Student: The target is a DUF1797 family protein, with this sequence: MKGSQLVAIIKRLEAMQEADSNETQTRRFEKNGDERGLVSYDPQTETFELEEMATHQTFKFDNIDLVAMEIFDLLDDGTDPEDETPSATE

The starting minibinder has 89 residues: MKEIIRRLKRILAIVLELEKLARSSKLKDLVIRLKRKLKRLIRAFENPNSEIYQFLSKMSPENQERFVSMQEEVAEELRKMVLADLASQ

What site does it cover?

Tutor: A patch of helices, strands and loops where the target's nonpolar Leu66 and Met69 lie among its acidic Asp62, Glu70 and Asp73. All structures and binding effects here come from prediction, not measurement.

Student: With the start as baseline, what does M70Q do? Binder Met70 rests against target Phe59, Phe61 and Glu70.

Tutor: Predicted affinity is about the same. Glutamine keeps only the Phe61 contact, suggesting methionine is not essential.

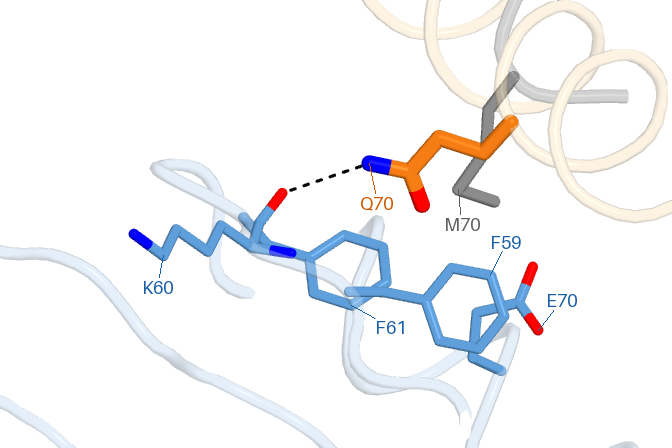
M70Q is shown with target Phe59, Phe61 and Glu70, with the old side chain gray, the new orange and target residues blue. Only one of the repeated predictions is pictured each time, with dashes for its possible hydrogen bonds; the text follows the consensus of the predictions, so the two can differ.

Student: And N63H+Q71I? Binder Asn63 touches target Leu66, and binder Gln71 hydrogen-bonds to target Glu70.

Tutor: Predicted affinity decreases, and no reliable bound structure emerges. Isoleucine cannot make that hydrogen bond, though either change could be responsible.

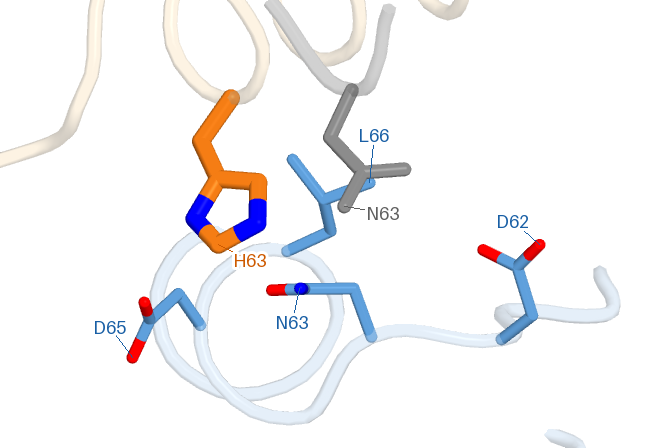
N63H is shown with target Asp65 and Leu66.

Student: In D29L+R66E, binder Asp29 has no steady partner, while binder Arg66 forms a salt bridge with target Asp62. What happens?

Tutor: Predicted affinity holds level. The leucine finds no steady contact either. The glutamate puts a like charge near target Asp62 but lies against target Leu66, which may compensate.

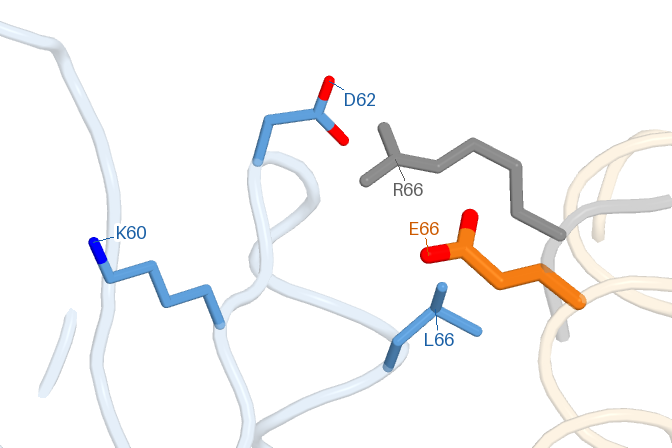
R66E is shown with target Asp62 and Leu66.

Student: What about R66N alone, at that same salt bridge?

Tutor: This mutant decreases predicted affinity. Its placement is uncertain, so contacts cannot explain why it differs from the glutamate mutant.

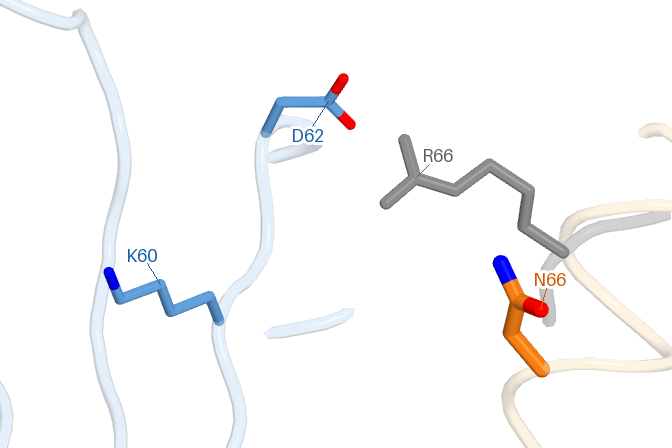
R66N is shown with target Lys60 and Asp62.

Student: And R36N+K37N? Binder Arg36 grazes target Gly78, while binder Lys37 pairs with target Glu70 and touches Asp73.

Tutor: Predicted affinity decreases, with no dependable pose. Removing two positive charges beside an acidic surface is a plausible cause.

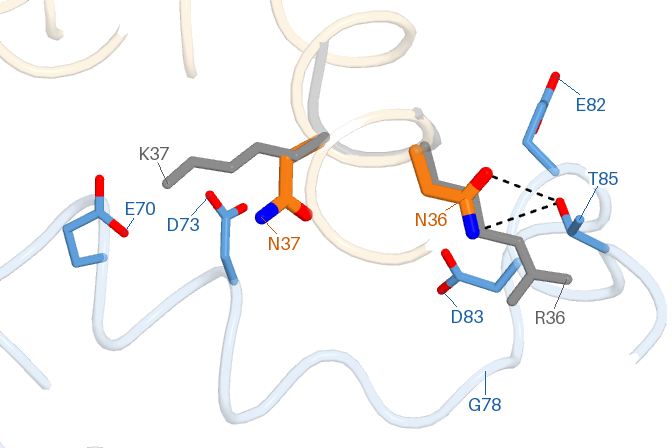
R36N+K37N is shown with target Glu70, Asp73 and Gly78.

Student: K37D+E51L changes that lysine and binder Glu51, which hydrogen-bonds to target Ser4 and touches Leu6. How does it fare?

Tutor: Again predicted affinity decreases and the pose is unresolved. Aspartate may repel target Glu70, and leucine cannot form the side-chain hydrogen bond, but their effects are not separated.

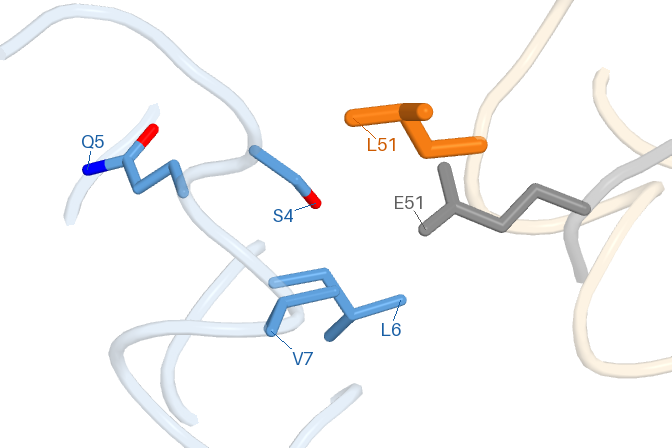
E51L is shown with target Ser4, Gln5 and Leu6.

Student: What of R36T+R66N, replacing the arginines beside target Gly78 and Asp62?

Tutor: Predicted affinity decreases, without a trustworthy structure. Since R66N alone does likewise, threonine need not be the cause.

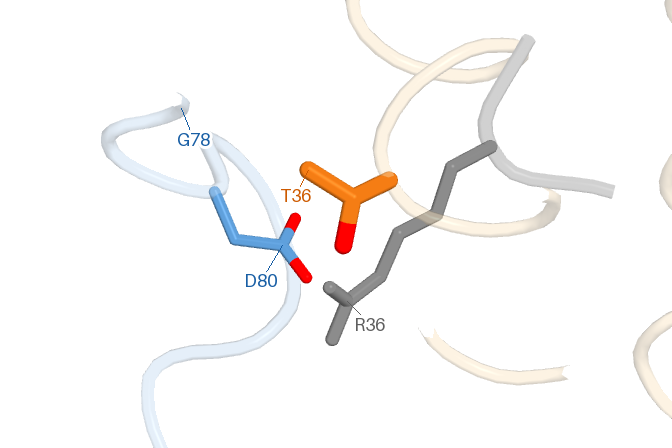
R36T is shown with target Gly78 and Asp80.

Student: And I52P? Binder Ile52, in helix 3, leans on target Met69.

Tutor: Predicted affinity increases greatly, making this the baseline. Proline sits against target Phe72. Binder Glu51 gains a hydrogen bond to target Gln5's backbone and binder Phe55 reaches target Ala68, while binder Met70 leaves target Phe59. Proline often suits a helix's first turn, so it may settle this segment against the target.

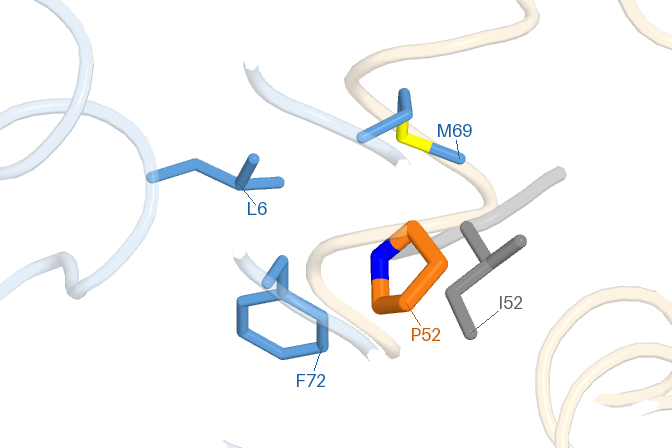
I52P is shown with target Leu6, Met69 and Phe72.

Student: How about K37N+P52L, changing the lysine paired with target Glu70 and the proline on target Phe72?

Tutor: There is a large decrease in predicted affinity, and the binder cannot be placed confidently. Losing the charge, proline's rigidity or both could explain it.

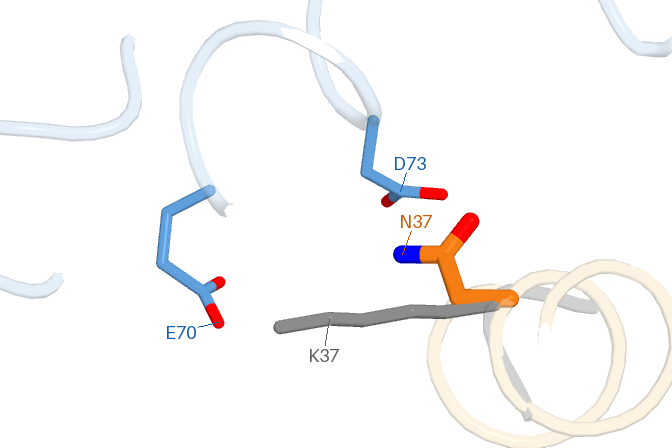
K37N is overlaid on the baseline's pose with target Glu70 and Asp73.

Student: What does R66N do on this baseline, where the arginine pairs with target Asp62 and also lies along Leu66?

Tutor: Predicted affinity decreases. Asparagine loses the salt bridge and only brushes target Leu66, so it is probably too short. Binder Asn63 gains a hydrogen bond to the target's own Asn63, and binder Phe67 meets target Leu66, apparently without making up the loss.

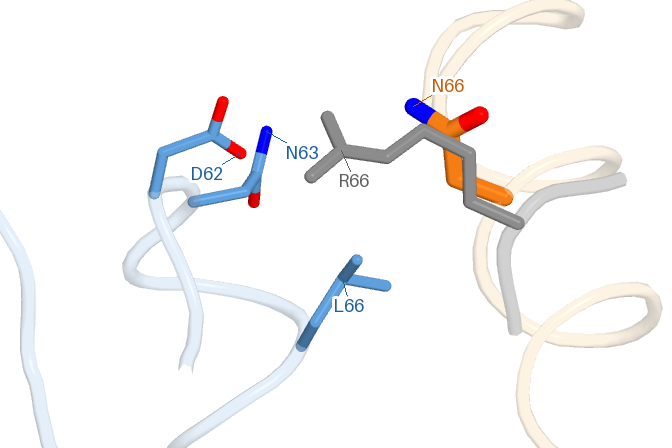
R66N is shown with target Asp62, Asn63 and Leu66.

Student: And L56F? Binder Leu56, in helix 3, has no consistent target contact.

Tutor: Predicted affinity increases, and the change joins the baseline. The ring reaches target Met69, probably filling space that leucine leaves open. Elsewhere, binder Leu30 gains contact with target Gln57 and binder Phe67 with target Leu66, while binder Lys37 and Met59 lose their packing against target Asp73 and Leu66, respectively.

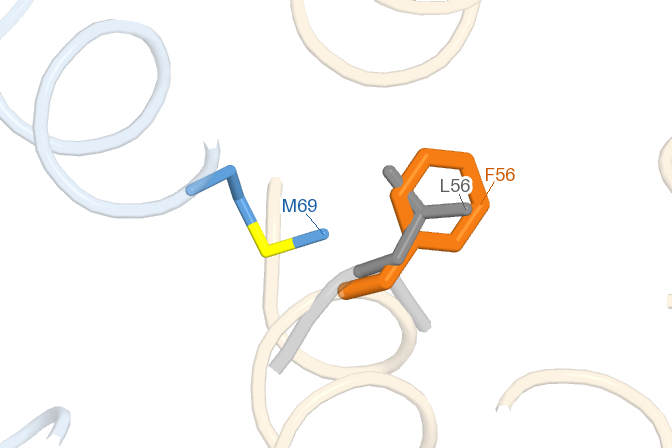
L56F is shown with target Met69.

Student: What about R66K, at the arginine contacting target Asp62 and Leu66?

Tutor: Predicted affinity is essentially unchanged. Lysine, also long and positive, keeps both contacts. The baseline retains arginine.

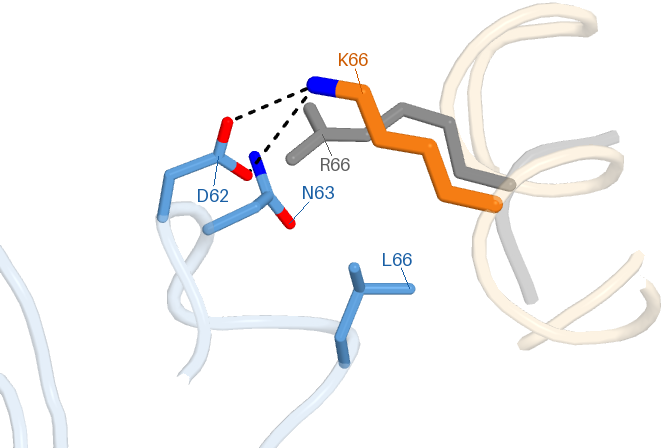
R66K is shown with target Asp62, Asn63 and Leu66.

Student: And K35R+R66K, which also changes binder Lys35, a residue without a steady partner?

Tutor: Predicted affinity stays about level. The new arginine only skims target Glu82 and Asp83, probably too lightly to matter, and binder Lys66 again keeps both contacts.

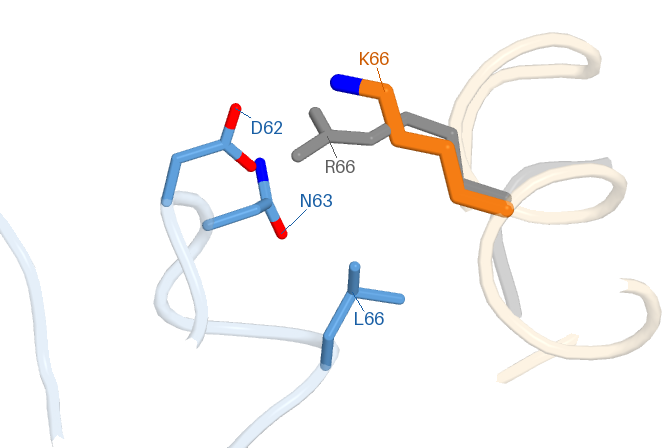
R66K is shown beside target Asp62 and Leu66.

Student: What does F55S do? Binder Phe55 touches target Leu6, Ile10, Asp65 and Met69.

Tutor: Predicted affinity decreases sharply, leaving no reliable pose. Small, polar serine presumably cannot cover this largely nonpolar patch.

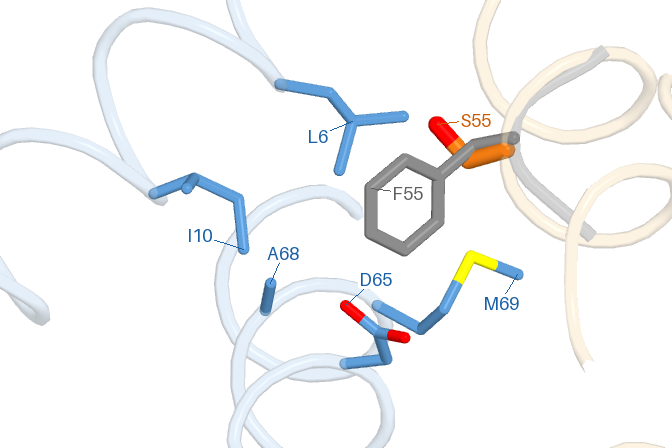
F55S is overlaid on the baseline's pose with target Leu6, Ile10, Asp65 and Met69.

Student: And M70R? Binder Met70 now contacts target Phe61 and Glu70.

Tutor: Predicted affinity hardly moves, so methionine stays. Arginine lies against target Phe59 and Phe61 and pairs with Glu70, while binder Leu30 loses target Gln57. Together with M70Q, this suggests a tolerant position.

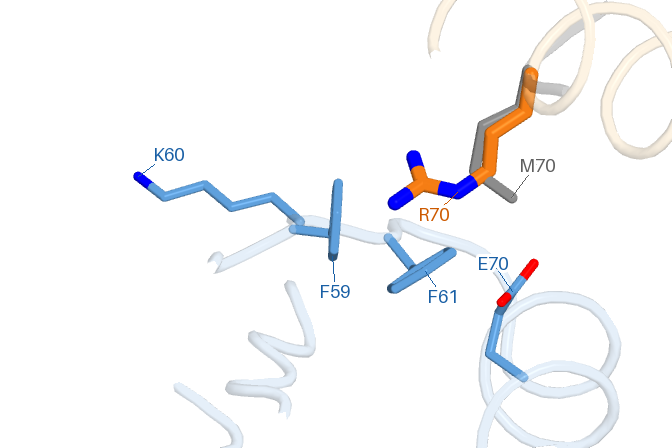
M70R is shown with target Phe59, Phe61 and Glu70.

Student: How does F45W+R66F fare? Binder Phe45 touches target Met69, and binder Arg66 contacts target Asp62 and Leu66.

Tutor: Predicted affinity decreases greatly. Tryptophan still meets target Met69, and the new phenylalanine touches target Phe61 and Leu66 without a salt bridge. Tryptophan's bulk or a rigid ring beside target Asp62 may be unfavorable, but neither is isolated.

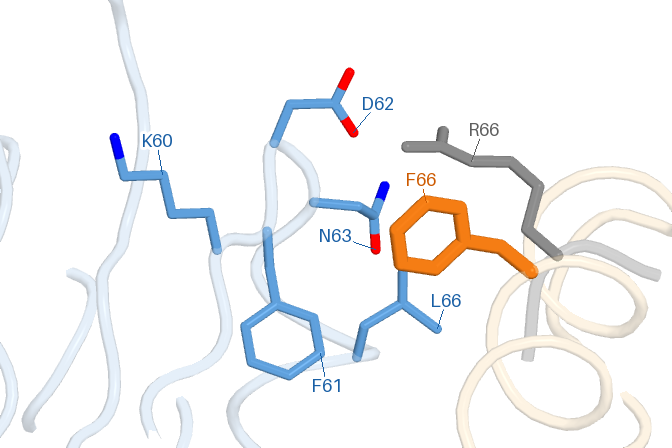
R66F is shown with target Phe61, Asp62 and Leu66.

Student: And R33V+V74R? Binder Arg33 grazes target Ala54 and Thr55, and binder Val74 just reaches target Phe59.

Tutor: This mutant increases predicted affinity and becomes the baseline. Valine rests on target Thr55. The new arginine, in helix 4, forms a salt bridge with target Glu52, hydrogen-bonds to Gln57 and lies against Phe59. Binder Lys37 also gains a salt bridge to target Asp73, and binder Arg40 touches target Asp76. Arginine's reach plausibly helps, though the credit belongs to the pair.

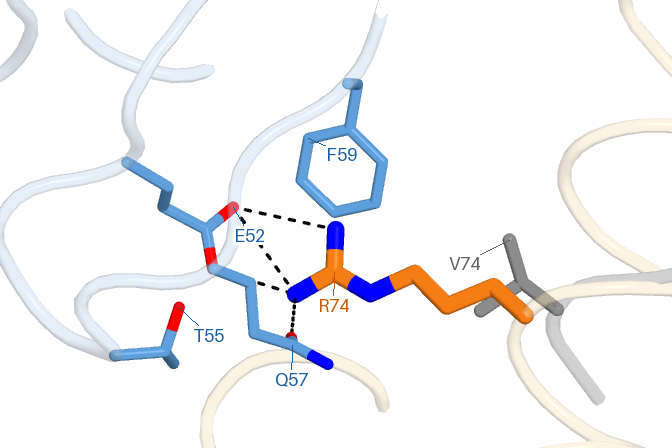
V74R is shown with target Glu52, Gln57 and Phe59.

Student: What about M59S? Binder Met59, in a loop, rests against target Asp65.

Tutor: Predicted affinity decreases steeply. Serine makes no steady contact, and binder Arg74 trades its hydrogen bond with target Gln57 for a salt bridge with Glu70. Methionine's length may help seat the loop.

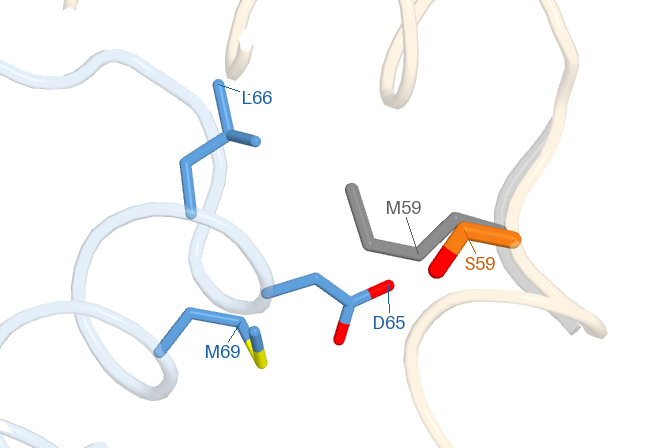
M59S is shown with target Asp65, Leu66 and Met69.

Student: Which design ranks best overall?

Tutor: The one carrying R33V+I52P+L56F+V74R, with a confidently modelled interface and predicted affinity far above the start: MKEIIRRLKRILAIVLELEKLARSSKLKDLVIVLKRKLKRLIRAFENPNSEPYQFFSKMSPENQERFVSMQEERAEELRKMVLADLASQ

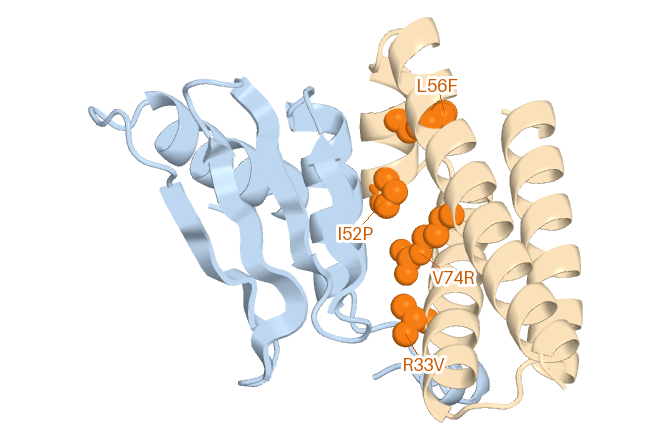
The whole complex is shown with the target pale blue, the binder pale orange and side chains differing from the start as orange spheres.

Student: So what does this target want from a binder?

Tutor: The predictions favor a nonpolar center: binder Pro52 against target Phe72, binder Phe55 across target Leu6, Ile10 and Met69, and binder Phe56 joining Phe45 and Phe67 around that same methionine. In the neighboring binder loop, they prefer Met59 to serine.

Around this center, they favor long, positive side chains facing the target's acids: binder Lys37 at target Glu70 and Asp73, and binder Arg74, introduced together with Val33, at target Glu52. Binder position 66 seems to need a flexible side chain long enough to reach target Leu66. Arginine and lysine both serve, and even glutamate is tolerated alongside D29L. Binder position 70 accepts methionine, glutamine or arginine.

The predictions disfavor serine at binder positions 55 and 59 and asparagine at 66. Replacing binder Lys37, N63H+Q71I and F45W+R66F also look unfavorable, although that evidence comes only from paired changes.